Reading mutations in a nanobody against a clostridial DUF3303 protein

The target, a DUF3303 domain-containing protein from Clostridia (possibly one domain of it): MLFLAKVRIDEKKIVELGKKLETGELDKSNIQMTHCLKDDPAVGISIWEVEDSEIFEEKFAPFKEYYEEIYEISPVVLPEESMKMLMNKI

The starting nanobody: QVQLVESGGGLVQPGGSLRLSCAASGFTFSSRDMSWVRQAPGEGFEWVSSIDSGGDIYDGDSAKGRFTTSRDDAKNTLYLQMSNLQPEDTGVYYCATVNYDSNFWFDFSWGQGTQVTVSS

The two are predicted to dock like this:
């Protein structure tokens, strides 16, 4: 499953975050890509790939400490899957 | 294998000066943006300054007018020249660089830090 997460990093914790990513204490392996807002670069939009929503919550939970705000968490699909879902409504 | 080693910290009197160095290895230093970040005792982290691969400098409020960031790409070394130091500048100073091939923003490599203490 894919999840979209739009979050704001707590800039006061970026050194601790970076060290935990470097040691592997925080596991970023389920994050496929991240883009940041041009006008507010502390805000990122990431795609997570996990088996299901329970695994998503498990993998995402340790990151919450490093987020000042969570704007959106949404399950998402690739364009091909979206097309198939829309076609099946017909 | 990014390695960053800070040095040049120490005890200095108010109004004094220090020059911090960060020795870099394990990457192409000349192509990377570099930053100084500090942490005061019991406080959060504060961005001090950055210098991009083109040599353009981006200072935080604490650095403006007092600190000068530079780089020597031939020596793979980042510098912070600090002047007119005050007790509120006391803290651990870290050298950092962004891992641009990361799937996550704020994926930095960090040094171990060097202690700066400003006290009479």
């Amino acid at each position: 499953m894919l999840f979209l997460a739009k979050v704001r990093i707590d800039e006061k914790k970026i050194v601790e975050l970076g060290k935990k990513l470097e040691t592997g204490e925080l596991d970023k392996s389920n994050i496929q890509m991240t883009h940041c807002l041009k006008d507010d670069p502390a805000v990122g939009i990431s795609i997570w790939e996990v088996e299901d929503s329970e695994i998503f919550e498990e993998k995402f939970a340790p990151f919450k400490e490093y987020y000042e705000e969570i704007y959106e968490i949404s399950p998402v699909v690739l364009p091909e899957e979206s097309m198939k879902m829309l076609m099946n409504k017909i | 294998q990014v390695q960053l080693v800070e040095s040049g910290g120490g005890l200095v009197q108010p109004g004094g000066s220090l020059r911090l160095s960060c020795a870099a290895s394990g990457f192409t230093f000349s192509s990377r943006d570099m930053s100084w970040v500090r942490q005061a005792p019991g406080e959060g982290f504060e961005w001090v300054s950055s210098i991009d691969s083109g040599g353009d400098i981006y200072d935080g409020d604490s650095a403006k007018g007092r600190f000068t960031t530079s780089r020597d790409d031939a020596k793979n070394t980042l510098y912070l020249q600090m002047s007119n130091l005050q007790p509120e500048d006391t803290g651990v100073y870290y050298c950092a660089t962004v891992n641009y091939d990361s799937n996550f923003w704020f994926d930095f490599s960090w040094g171990q830090g060097t202690q700066v203490t400003v006290s009479s």

The target site combines greasy helix residues such as Ile14, Leu17, Leu21 and Phe63, strand residues such as Ile9, Thr34 and Cys36, and loops bearing Lys28 and Tyr67. Numbering runs sequentially along each chain, with no antibody scheme. All structures and binding effects here are computed estimates, not measurements.

Each variant mutates the current lead, the best design so far. The first lead is the starting nanobody, which has no reliable predicted placement on the target.

Problem. D107P replaces an aspartate in the binder's CDR3 loop whose contacts are unknown. Does it cost any predicted binding?

Solution. Yes, some is lost, and the placement stays uncertain. Proline removes a charge and restricts the backbone, but no contacts show whether either matters.

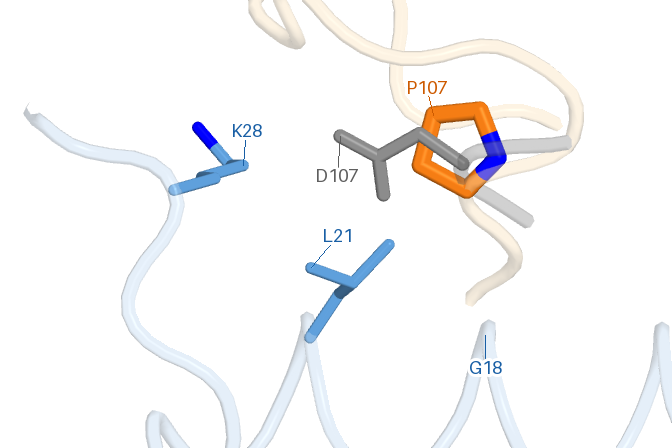
D107P near target Gly18, Leu21 and Lys28, with the old side chain gray, the new one orange and target residues blue. Only one of the repeated predictions is pictured each time, with dashes for its possible hydrogen bonds; the description keeps to bonds found in a majority of the models.

Problem. N103L replaces a CDR3 asparagine, also without established contacts. Is this variant predicted to bind less well than the current lead?

Solution. No, about as well. The greasier side chain leaves the pose unresolved, and the lead stays.

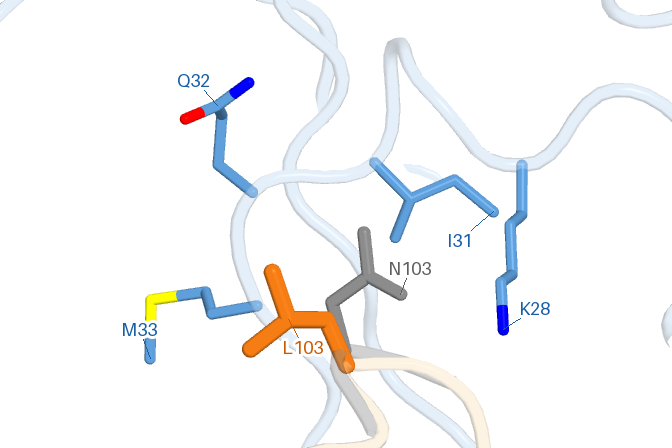
N103L near target Lys28, Ile31, Gln32 and Met33.

Problem. F104Y adds a hydroxyl to a CDR3 ring with no known partners. Is it likely to make the binder stickier?

Solution. Yes, it is predicted to be stickier and becomes the current lead. A definite pose appears, with Tyr104 against target Leu17, Leu21, Ile31 and Phe63 and hydrogen-bonded to target Tyr67. That bond plausibly fixes the ring's position in the greasy patch.

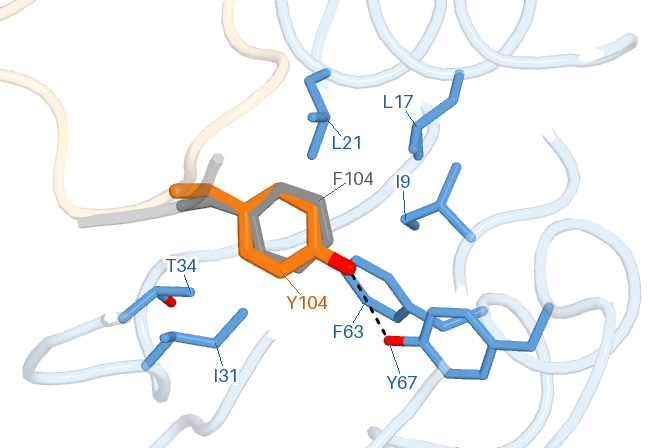
F104Y among target Leu17, Leu21, Ile31, Phe63 and Tyr67.

Problem. Binder Trp105, in CDR3, rests on target Ile9, Thr34, Cys36 and Gly44. Does W105P improve predicted binding?

Solution. No, it worsens it, and the pose becomes unreliable. Proline probably cannot cover these strands as a broad aromatic ring does.

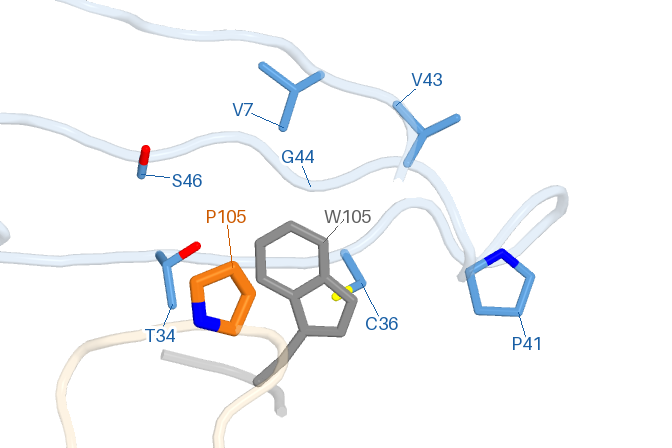
W105P near target Thr34, Cys36, Val43 and Gly44.

Problem. Binder Phe106, next along CDR3, touches target Ile9, Ile14 and Leu17. Does F106H cost anything in modelled binding?

Solution. Yes, binding drops and no clear placement remains. Histidine's smaller, polar ring likely suits these hydrocarbon neighbours poorly.

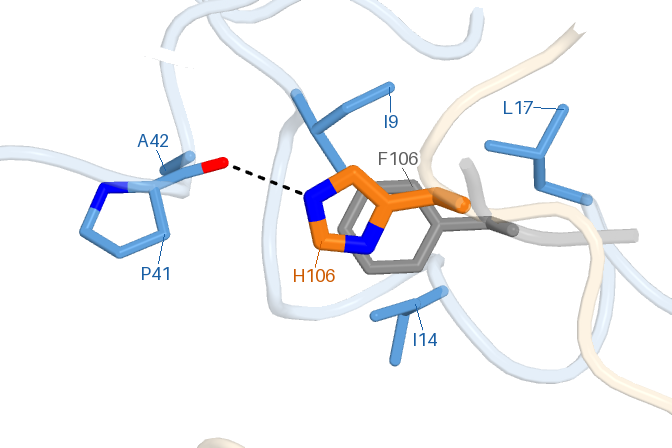
F106H near target Ile9, Ile14 and Leu17.

Problem. W105D puts an acid where the binder's tryptophan meets target Ile9, Thr34, Cys36 and Gly44. Is the variant expected to bind less well?

Solution. Yes, less well, with no dependable pose. Burying a charge on this largely nonpolar surface is probably costly.

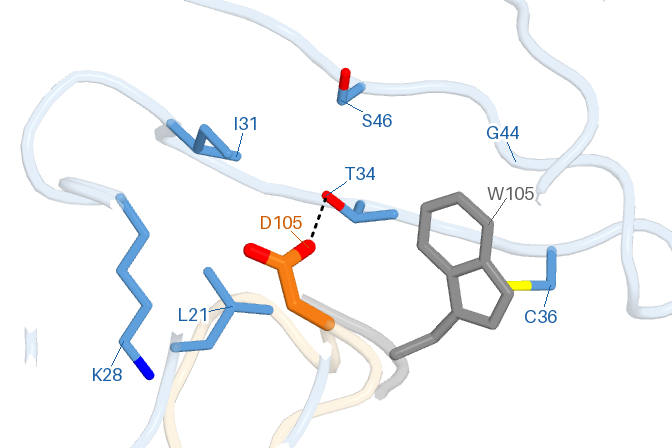
W105D near target Thr34, Cys36, Gly44 and Ser46.

Problem. Binder Ser102, in CDR3, only grazes target Lys28. Is S102H likely to make the binder stickier?

Solution. No, it is predicted to be less sticky, and the pose is in doubt. So faint a contact does not explain this, though histidine might crowd the loop.

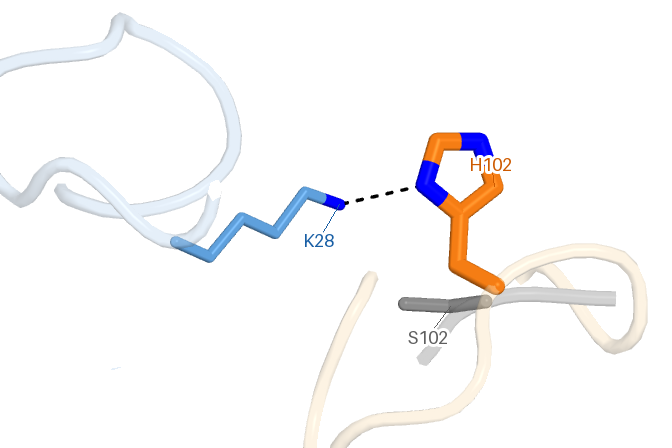
S102H beside target Lys28.

Problem. W105F puts a single ring in place of the binder's double ring over target Ile9, Thr34, Cys36 and Gly44. Does the modelled binder stick better?

Solution. Yes, far better, and this becomes the current lead. Phe105 keeps those partners and adds target Val7 and Val43.

Contacts shift elsewhere too. Binder framework residue Phe45 leaves target Lys19 for Glu11 and Ile14, binder Tyr94 takes over from Val37 against target Val15, and binder Asn103 loses a hydrogen bond to the backbone of target Lys28. The smaller ring may fit more snugly and let the whole nanobody resettle.

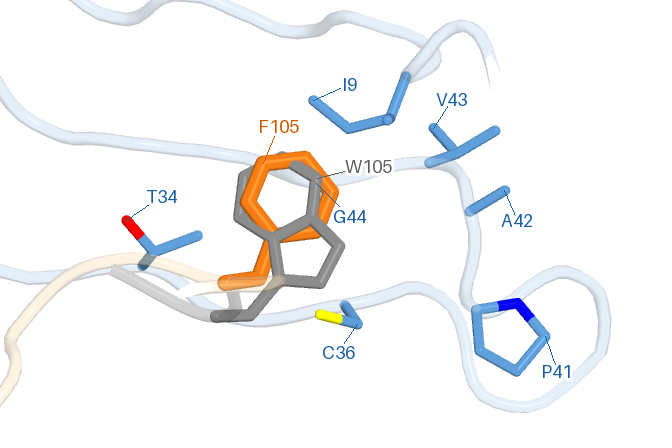
W105F among target Ile9, Thr34, Cys36, Val43 and Gly44.

Problem. Binder Phe105 now covers target Val7, Ile9, Thr34, Cys36, Val43 and Gly44. Does F105S cost any predicted binding?

Solution. Yes, a great deal, along with any firm placement. Small, polar serine presumably leaves the space unfilled, so shrinking helps only up to a point.

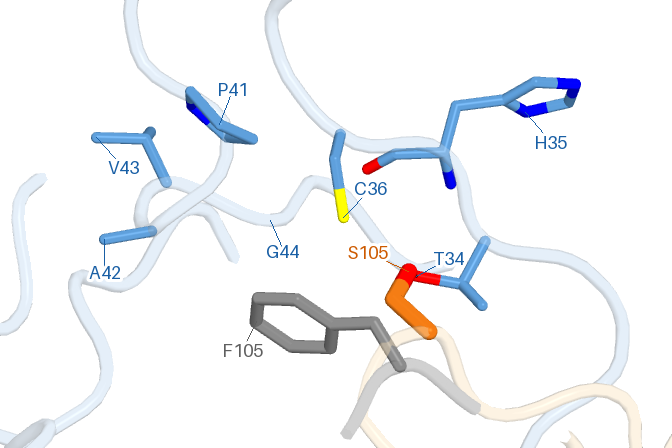
F105S near target Thr34, Cys36, Val43 and Gly44.

Problem. Binder Asp107 leans on target Leu21 and forms a salt bridge with target Lys28. Is the D107N variant predicted to bind less well?

Solution. Yes, far less well, and its pose is unsettled. Asparagine keeps the size but drops the charge, which points to the salt bridge. Proline, tried earlier, also lacks that charge.

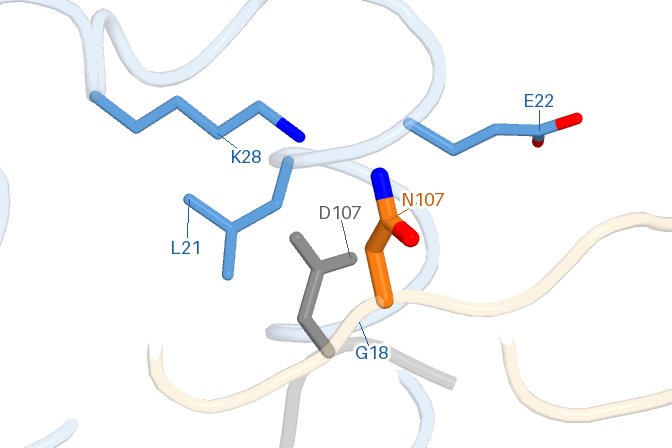
D107N near target Leu21, Glu22 and Lys28.

Problem. Binder Asn103 touches target Gln32 and hydrogen-bonds to its backbone, while its own backbone bonds to target Thr34. Is N103P likely to make the binder stickier?

Solution. Yes, it is predicted to be stickier and becomes the current lead. Pro103 gives up Gln32, nestles against target Ile31 and keeps both hydrogen bonds to Thr34. Proline may hold the loop in its bound shape. Leucine's neutral result fits that idea, although it came from an earlier lead.

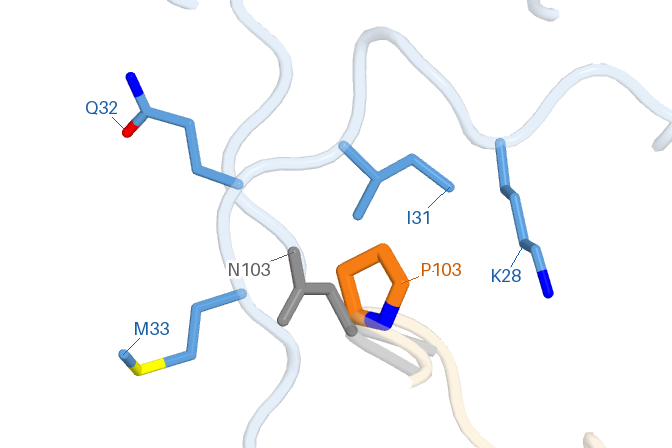
N103P near target Lys28, Ile31, Gln32 and Met33.

Problem. Binder Ile57, in CDR2, makes no consistent contact with the target. Does I57T improve computed binding?

Solution. No, binding stays roughly where it was, and the lead is unchanged. Threonine finds no steady partner either, probably because the position lies outside the interface.

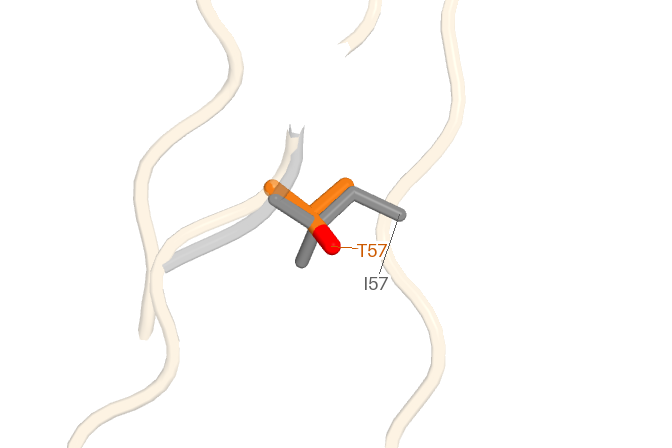
I57T, with no target residue close enough to draw.

Problem. In the current lead, binder Phe106 sits against target Ile9, Ile14 and Ala42. Does F106L cost any modelled binding?

Solution. Yes, the loss is large and the placement uncertain. Leucine is hydrophobic too, so the flat ring's size and shape appear to matter.

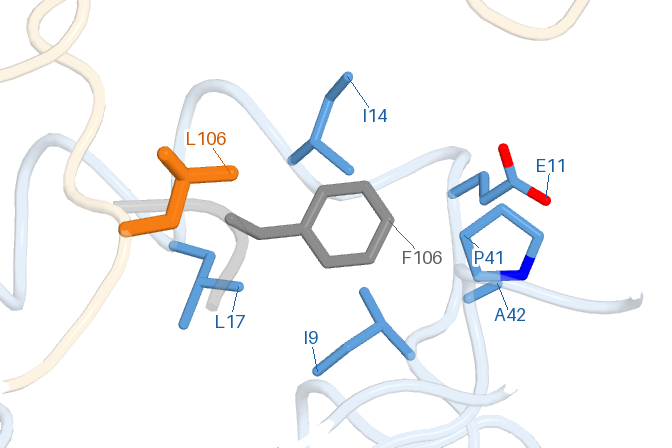
F106L laid onto the earlier design's pose, near target Ile9, Ile14 and Ala42.

Problem. Binder Tyr104 contacts target Leu21, Ile31 and Phe63 and hydrogen-bonds to target Tyr67. Is the Y104N variant expected to bind less well?

Solution. Yes, much less well, without a trustworthy pose. Asparagine can form hydrogen bonds but probably lacks the reach and greasy surface.

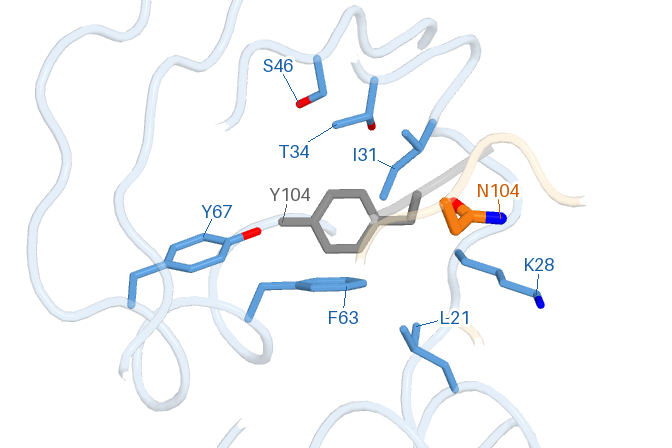
Y104N near target Leu21, Ile31, Phe63 and Tyr67.

Problem. S102G removes the binder side chain that brushes target Lys28. Is it likely to make the binder stickier?

Solution. No, it is predicted to be far less sticky, with no settled placement. The contacts do not account for this. Since histidine also fared worse, serine may support the loop's shape.

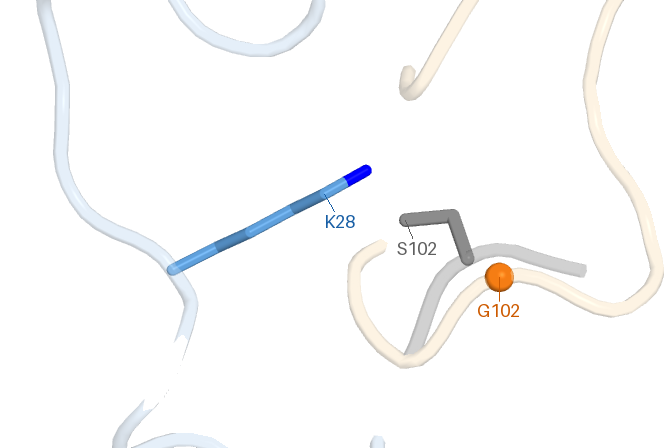
S102G beside target Lys28.

Problem. F106P puts proline where the binder's ring meets target Ile9, Ile14 and Ala42. Does predicted binding improve?

Solution. No, it becomes far worse, and the pose is unclear. Proline likely loses the ring's packing and may bend the backbone unfavorably.

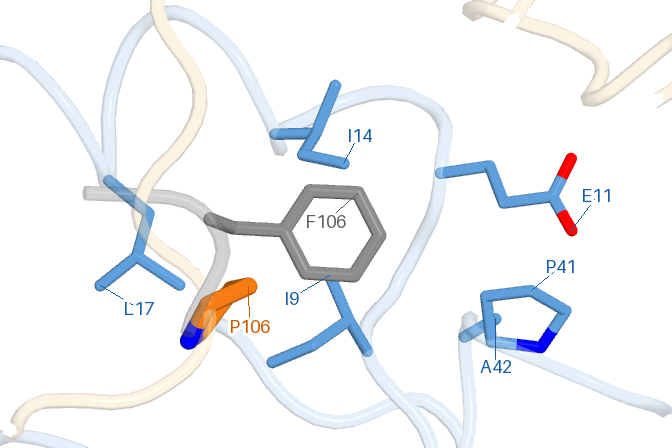
F106P near target Ile9, Ile14 and Ala42.

Problem. F106S puts a small hydroxyl side chain at that same binder position, facing target Ile9, Ile14 and Ala42. Does it cost any computed binding?

Solution. Yes, it costs heavily and leaves no convincing pose. Like the other replacements here, serine presumably cannot supply phenylalanine's broad nonpolar face.

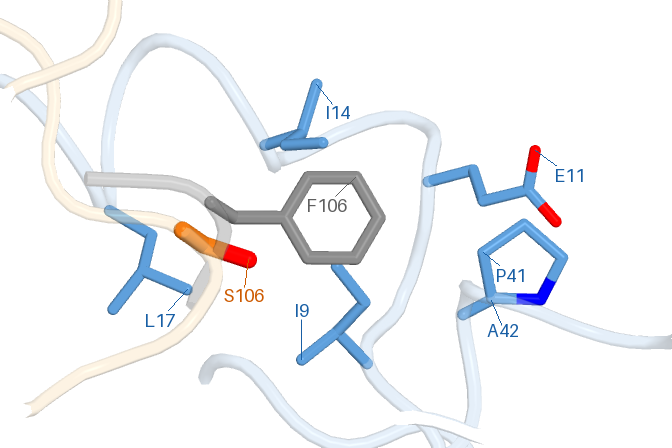
F106S near target Ile9, Ile14 and Ala42.

The best design overall carries F104Y, W105F and N103P: QVQLVESGGGLVQPGGSLRLSCAASGFTFSSRDMSWVRQAPGEGFEWVSSIDSGGDIYDGDSAKGRFTTSRDDAKNTLYLQMSNLQPEDTGVYYCATVNYDSPYFFDFSWGQGTQVTVSS

Its predicted binding is far better than the starting nanobody's, though the modelled interface is only moderately confident.

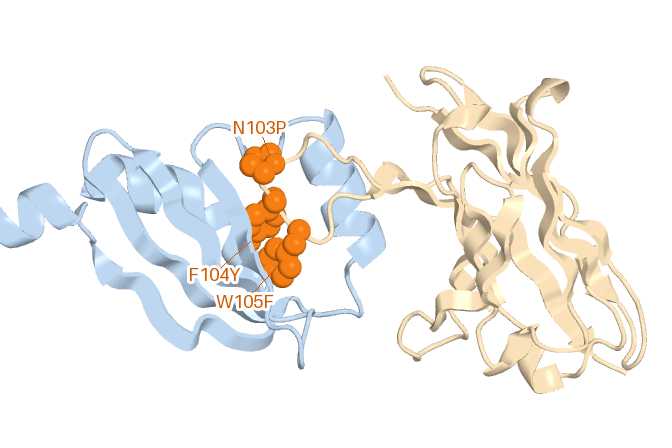
The final complex, with the target pale blue, the binder pale orange and side chains that differ from the start as orange spheres.

The predictions favor an interface built on binder positions 103 to 107. They prefer proline at 103, with the backbone bonded to target Thr34, and tyrosine at 104, filling a greasy patch and reaching target Tyr67. Phenylalanine does best at both 105, over the target's strands, and 106, against target Ile9 and Ile14. Position 107 favors a negative charge for target Lys28.

Binder framework residues Phe45, Tyr94 and Trp110 add hydrophobic contact around target Ile14 and Val15, and Trp110 hydrogen-bonds to that isoleucine's backbone, although none of them was mutated.

The predictions argue against small, charged or non-aromatic side chains at 104 to 106, histidine at 106, tryptophan's extra bulk at 105 and a neutral residue at 107. They also favor keeping binder Ser102, despite how little of the target it touches.